Client: My target is a chemoreceptor zinc-binding domain-containing protein from Pseudomonadota: MDFDAAIAAHADWKVNFRIALATHSTVDAQRACSDKICVLGHWLHGEARSKLAGDKTYLQCVEAHRDFHEAAGEVAGAINRRDFQRAADMIDVGSKFHDASMRVAVAVRRLKTLAPA

My starting nanobody is: AVQLQASGGGFVQPGGSLRLSCAASGFTDRIKGMGWFRQAPGKEREFVSYIRWSGGSTYYEDSVKGRFTISRDNSKNTVYLQMNSLRAEDTATYYCAARTGPLIIAGDNIYWGQGTQVTVSS

Backbone model:
Amino acid sequence: MDFDAAIAAHADWKVNFRIALATHSTVDAQRACSDKICVLGHWLHGEARSKLAGDKTYLQCVEAHRDFHEAAGEVAGAINRRDFQRAADMIDVGSKFHDASMRVAVAVRRLKTLAPA
Amino acid sequence: AVQLQASGGGFVQPGGSLRLSCAASGFTDRIKGMGWFRQAPGKEREFVSYIRWSGGSTYYEDSVKGRFTISRDNSKNTVYLQMNSLRAEDTATYYCAARTGPLIIAGDNIYWGQGTQVTVSS
Repeated sequence: MDFDAAIAAHADWKVNFRIALATHSTVDAQRACSDKICVLGHWLHGEARSKLAGDKTYLQCVEAHRDFHEAAGEVAGAINRRDFQRAADMIDVGSKFHDASMRVAVAVRRLKTLAPA
Repeated sequence: AVQLQASGGGFVQPGGSLRLSCAASGFTDRIKGMGWFRQAPGKEREFVSYIRWSGGSTYYEDSVKGRFTISRDNSKNTVYLQMNSLRAEDTATYYCAARTGPLIIAGDNIYWGQGTQVTVSS
């Protein structure tokens, strides 16, 4: 598992949302809301589940990642409904999405220290 | 893959101008648009400007409207950011980005260049 790439990939969600907001474009809400399709999600629900079952750091990462995709799905829904001001507010500092993004990054960094490279 | 090379940063006094450029190479036929983001120390990377390949529509963050202009050289797969009336708050590392697919959340449809530093100081 490339943990640094996973952090970067999740940071790119905000970039894609910023571009969508600026261009008034639609985004893939189904992909946004799923915590199992991305590389990190596949690893968390596959290999990591069997190797790290019950580990508190692992469980915190699963929860943070699920919360992130739930928030991302809500942002994507607002964008696709053309509610652009609401979507912009939903990704700013203090938002559910922003807080979840930070928690995912922290949790993945902690998992990096537990798992061999 | 798409490779991006950004240049044109530097030191400038308030009220001054700089022109950034970003040249794309590799699988450039799939580029749907290019843009600029910036990141100041201690802040998140923020949207600055974007140009759509089809139709050439341009988009700007509100704080730079009227001061910054994004443009494209079709013959070189190069975009430019003309930055006029620069302010201290424009100080940041500027990153160009290229988008090659639909606006979906996938890391493989956005490519990043190396940053170029812009410093606005008296």

How does it sit?

Consultant: All structures and effects on binding here are computed, not measured. Numbering is sequential along each chain, with no antibody scheme.

The nanobody lies along a target helix. Framework F37, F47 and W112 cover target V15, I19 and A22, while framework E44 forms a salt bridge with target K14. In CDR2, Y50, R52 and Y59 gather around target T23. In CDR3, L103 meets target I19 and A20, I104 meets target D28, and I105 and I110 both reach target N16.

Client: What do R52->G and R99->Y do in the first round?

Consultant: They are expected to reduce affinity. In CDR3, tyrosine rests on target I19, which arginine only grazes, but glycine gives up R52's hydrogen bond to the target T23 backbone. That loss may outweigh the added packing.

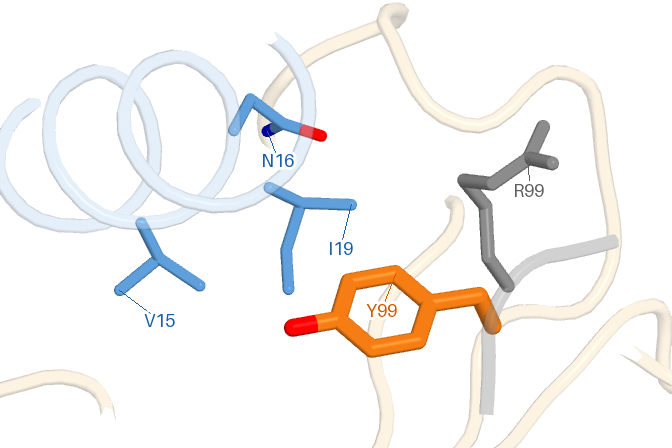
R99->Y near target V15, N16 and I19, with the old side chain gray, the new one orange and target residues blue. Here and below, any dashes link polar atoms that lie close in one sampled model; the discussion ignores those that don't recur across predictions.

Client: And L103->R, N109->D and I110->V, all in CDR3?

Consultant: Predicted binding is weaker. Arginine loses leucine's hold on target I19 and A20, aspartate loses a faint contact with target N16, and the shorter valine only skims that residue. A charge probably suits the nonpolar patch poorly.

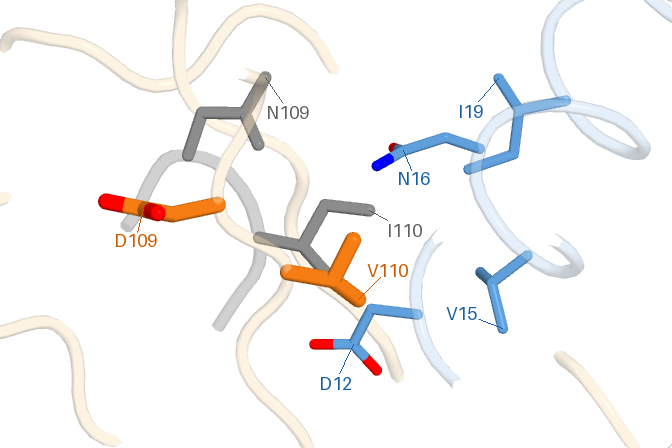
I110->V and N109->D with target D12, V15, N16 and I19.

Client: What about A106->M alone?

Consultant: Predicted binding is about the same. This CDR3 alanine brushes target N16 and R31, whereas methionine reaches target W13, C38 and H69. The extra contact brings no clear benefit, so the starting design remains the parent sequence.

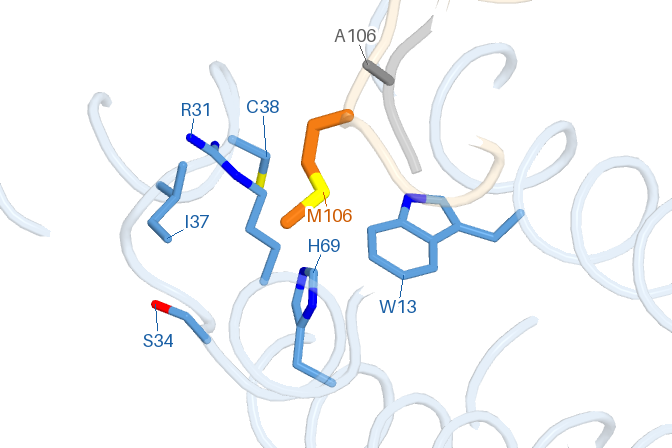
A106->M with target W13, R31, C38 and H69.

Client: How about Y59->P with I110->V?

Consultant: That pair is expected to hurt. Proline keeps tyrosine's contact with target A22 but not T23, and valine again loosens the packing on target N16. Either smaller side chain could be responsible.

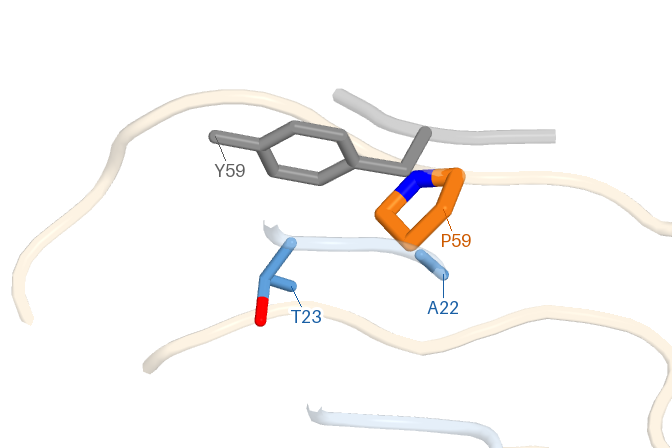
Y59->P with target A22 and T23.

Client: What happens with W53->I, I105->Y and D108->T?

Consultant: These are expected to enhance affinity, and all enter the parent sequence. Y105 leaves isoleucine's partners, target W13 and N16, for target R31, whose flat charged group can suit an aromatic ring. Binder L103 and N109 gain contacts with target N16. Positions 53 in CDR2 and 108 in CDR3 make no lasting contact before or after, but the credit cannot be divided.

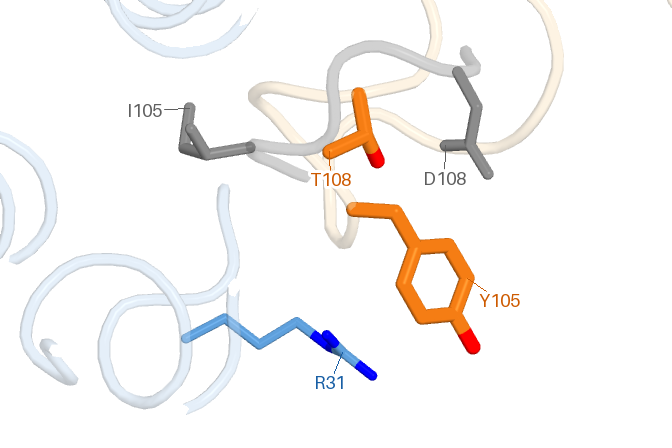
I105->Y and D108->T with target R31, the old binder overlaid on the new pose.

Client: And A106->M in this background?

Consultant: Expected affinity is essentially unchanged, so alanine stays. It now lies against target W13 and N16, while methionine touches target W13, R31, I37 and C38. Binder Y105 loses target R31 and binder W112 loses its hydrogen bond to target D12, so gains and losses may cancel.

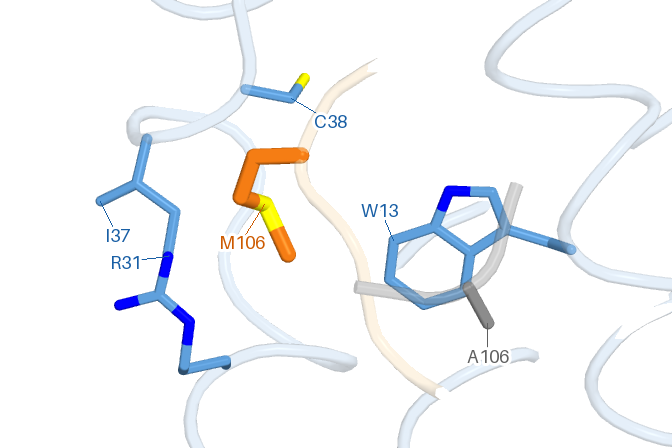
A106->M with target W13, R31, I37 and C38, the old binder overlaid on the new pose.

Client: What of Y50->K, Y105->Q and G107->K?

Consultant: This variant is predicted to bind far more weakly, and it has no reliable placement. It removes rings that cover target I19, T23 and R31, and puts a long, charged side chain where a CDR3 glycine skirts the helix. Lost packing and crowding are both plausible causes.

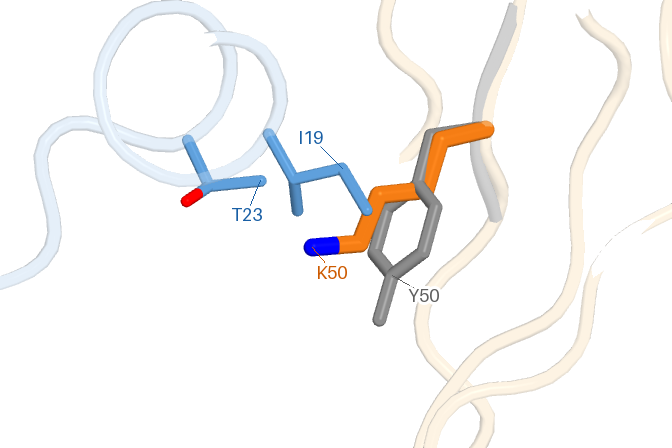
Y50->K with target I19 and T23, the variant overlaid on the earlier pose.

Client: How does A106->N fare?

Consultant: It leaves predicted binding about level and is not kept. Asparagine trades target W13 and N16 for I37 and C38. The binder's L103 backbone gains a hydrogen bond to target N16, perhaps offset by binder Y105 leaving target R31.

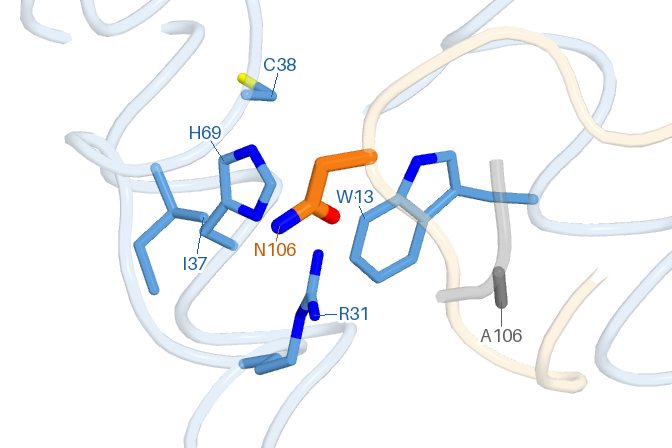
A106->N with target W13, R31, I37 and C38, the old binder overlaid on the new pose.

Client: And A106->M together with N109->K?

Consultant: The pair is predicted to boost binding, and both mutations join the parent sequence. Methionine extends alanine's contacts to target F17, A20 and V27, a nonpolar surface suited to its flexible chain. Its backbone and binder R99 both hydrogen-bond to target N16. K109 gives up asparagine's bond to that residue and merely grazes target D12. Since methionine alone is neutral, lysine makes the difference, possibly by letting the loop settle differently.

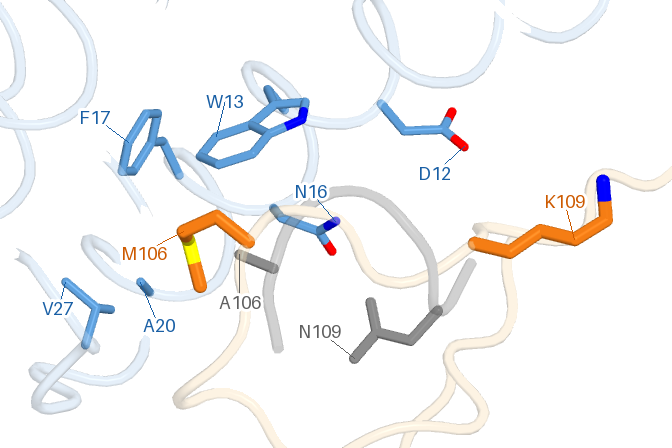
A106->M and N109->K with target D12, W13, N16, F17, A20 and V27.

Client: What follows from R52->G, R99->L and M106->K?

Consultant: Predicted binding is much weaker. Glycine loses a hydrogen bond to target S25, and leucine keeps target I19 but cannot bond to target N16. Lysine abandons methionine's patch and only brushes target R31, plausibly because burying its charge is costly.

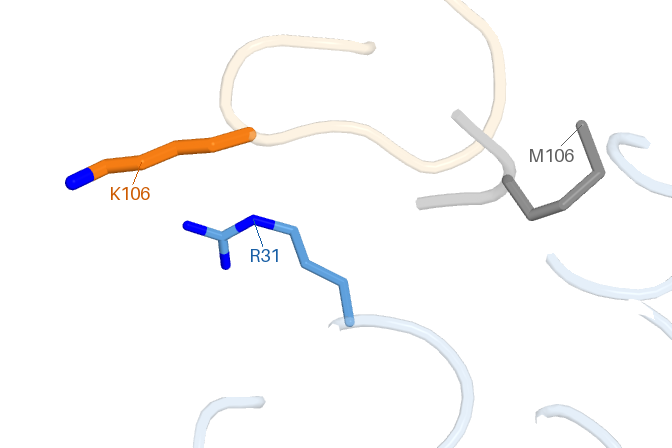
M106->K with target R31, the old binder overlaid on the new pose.

Client: What about I104->F and I110->F?

Consultant: They are expected to hurt badly. F104 loses isoleucine's backbone hydrogen bond with target D28 and moves onto target W13, N16 and F17. F110 adds target I19 but loses the backbone bond to target D12. The whole pose shifts, suggesting that the rings are too bulky for the previous fit.

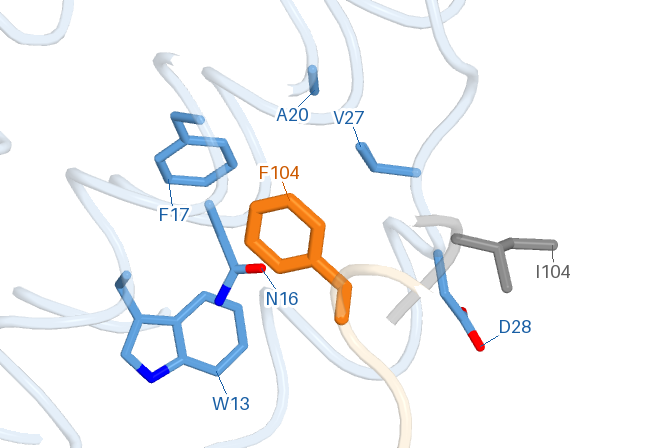
I104->F with target W13, N16, F17, V27 and D28, the old binder overlaid on the new pose.

Client: And the round with R99->P, I104->T and K109->Q?

Consultant: It is predicted to diminish binding sharply. Proline loses the bond to target N16 and may distort the loop. Threonine keeps target V27 and the backbone bond to target D28 but packs less, while glutamine loses lysine's glancing contact. Binder M106 also loses target A20 and its bond to target N16.

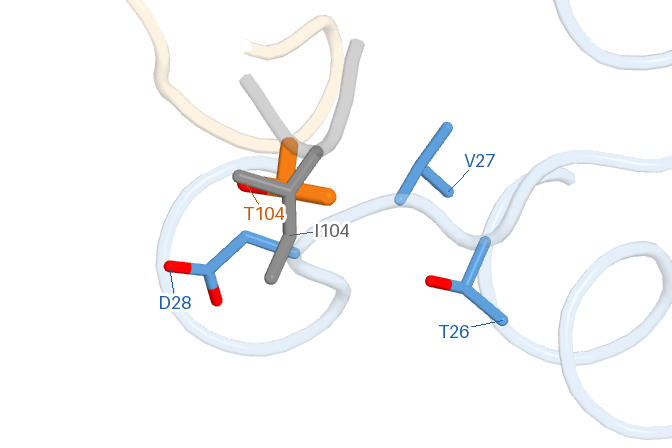
I104->T with target T26, V27 and D28.

Client: What do R99->G and G107->D do?

Consultant: They are expected to reduce affinity greatly. Position 99 lets go of target N16 and I19, and position 107 moves from beside target W13 and N16 toward target V39. Binder M106 loses the same contacts as in the previous round, hinting that the loop's contacts depend on one another.

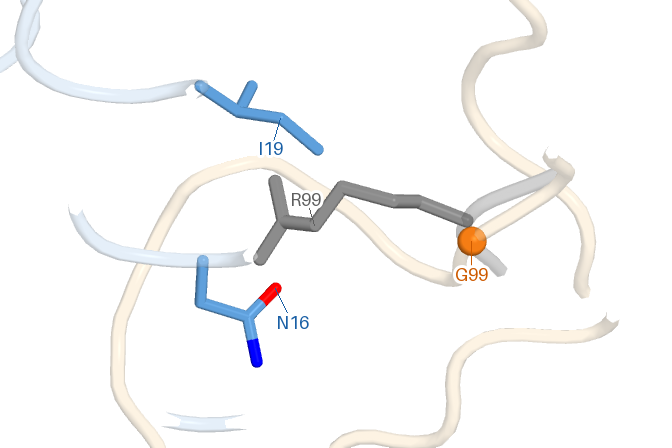
R99->G with target N16 and I19.

Client: How about M106->E, T108->D and I110->S?

Consultant: Predicted binding is far weaker, with no trustworthy pose. In the parent sequence, these positions make backbone bonds to target N16 or D12, and M106 and I110 supply nonpolar packing. Acidic or small polar side chains probably cannot support that arrangement.

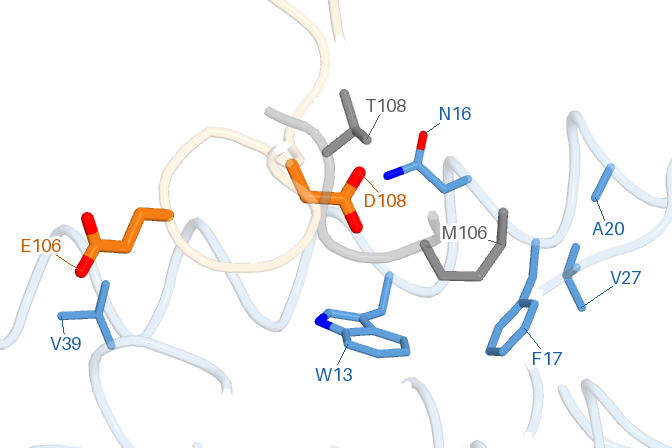
M106->E and T108->D with target W13, N16, F17 and V27, the variant overlaid on the earlier pose.

Client: And K32->Y, in CDR1?

Consultant: This mutation is expected to help, and it is carried forward. Neither residue holds a contact with the target, and binder R99 even stops packing against target I19. The contacts do not explain the gain.

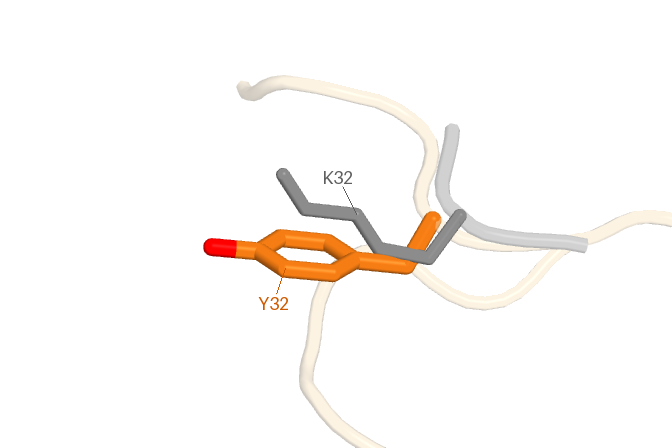
K32->Y, with no target residue close enough to draw.

Client: What does Y59->L do?

Consultant: The variant is predicted to bind much more weakly, so tyrosine stays. Both side chains rest against target T23, leaving the drop unexplained by contacts. The ring's shape or hydroxyl may matter.

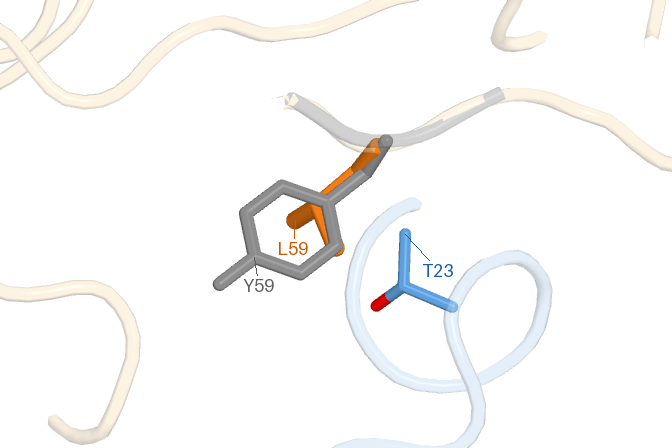
Y59->L with target T23, the old binder overlaid on the new pose.

Client: Which design comes out best overall?

Consultant: The one carrying K32->Y, W53->I, I105->Y, A106->M, D108->T and N109->K. Its interface is modelled with confidence, and it is predicted to bind far more tightly than the start: AVQLQASGGGFVQPGGSLRLSCAASGFTDRIYGMGWFRQAPGKEREFVSYIRISGGSTYYEDSVKGRFTISRDNSKNTVYLQMNSLRAEDTATYYCAARTGPLIYMGTKIYWGQGTQVTVSS

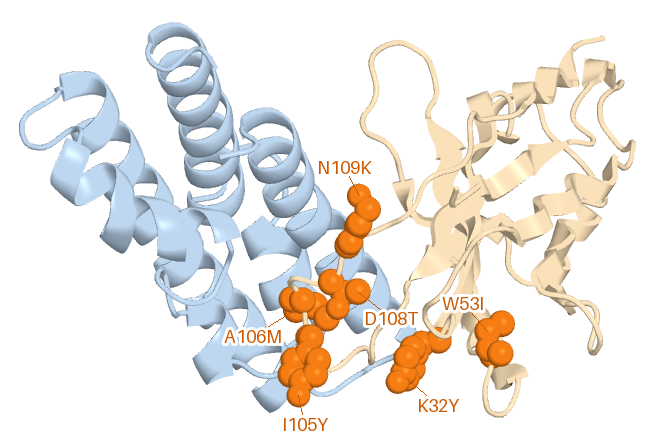
The final complex, with the target pale blue, the binder pale orange and side chains that differ from the start as orange spheres.

Client: So what does this target want from a binder?

Consultant: The predictions favor nonpolar cover along its helix from binder F37, F47, Y50, Y59, L103, I110 and W112, with binder E44 pairing with target K14. In CDR3, they favor I104 against target V27 and D28, an aromatic Y105 beside target R31, and a flexible, nonpolar M106 by target W13 and F17, accompanied by binder K109. Target N16 is the polar hub, bonded by binder R99 and the backbones of M106 and T108.

Single mutations support tyrosine at binder positions 32 and 59. The main warnings come from grouped mutations and are less certain: the predictions disfavor replacing R99, putting charges at 103, 106 or 107, and making I104 or I110 larger or smaller. Extra contacts alone do not ensure stronger predicted binding.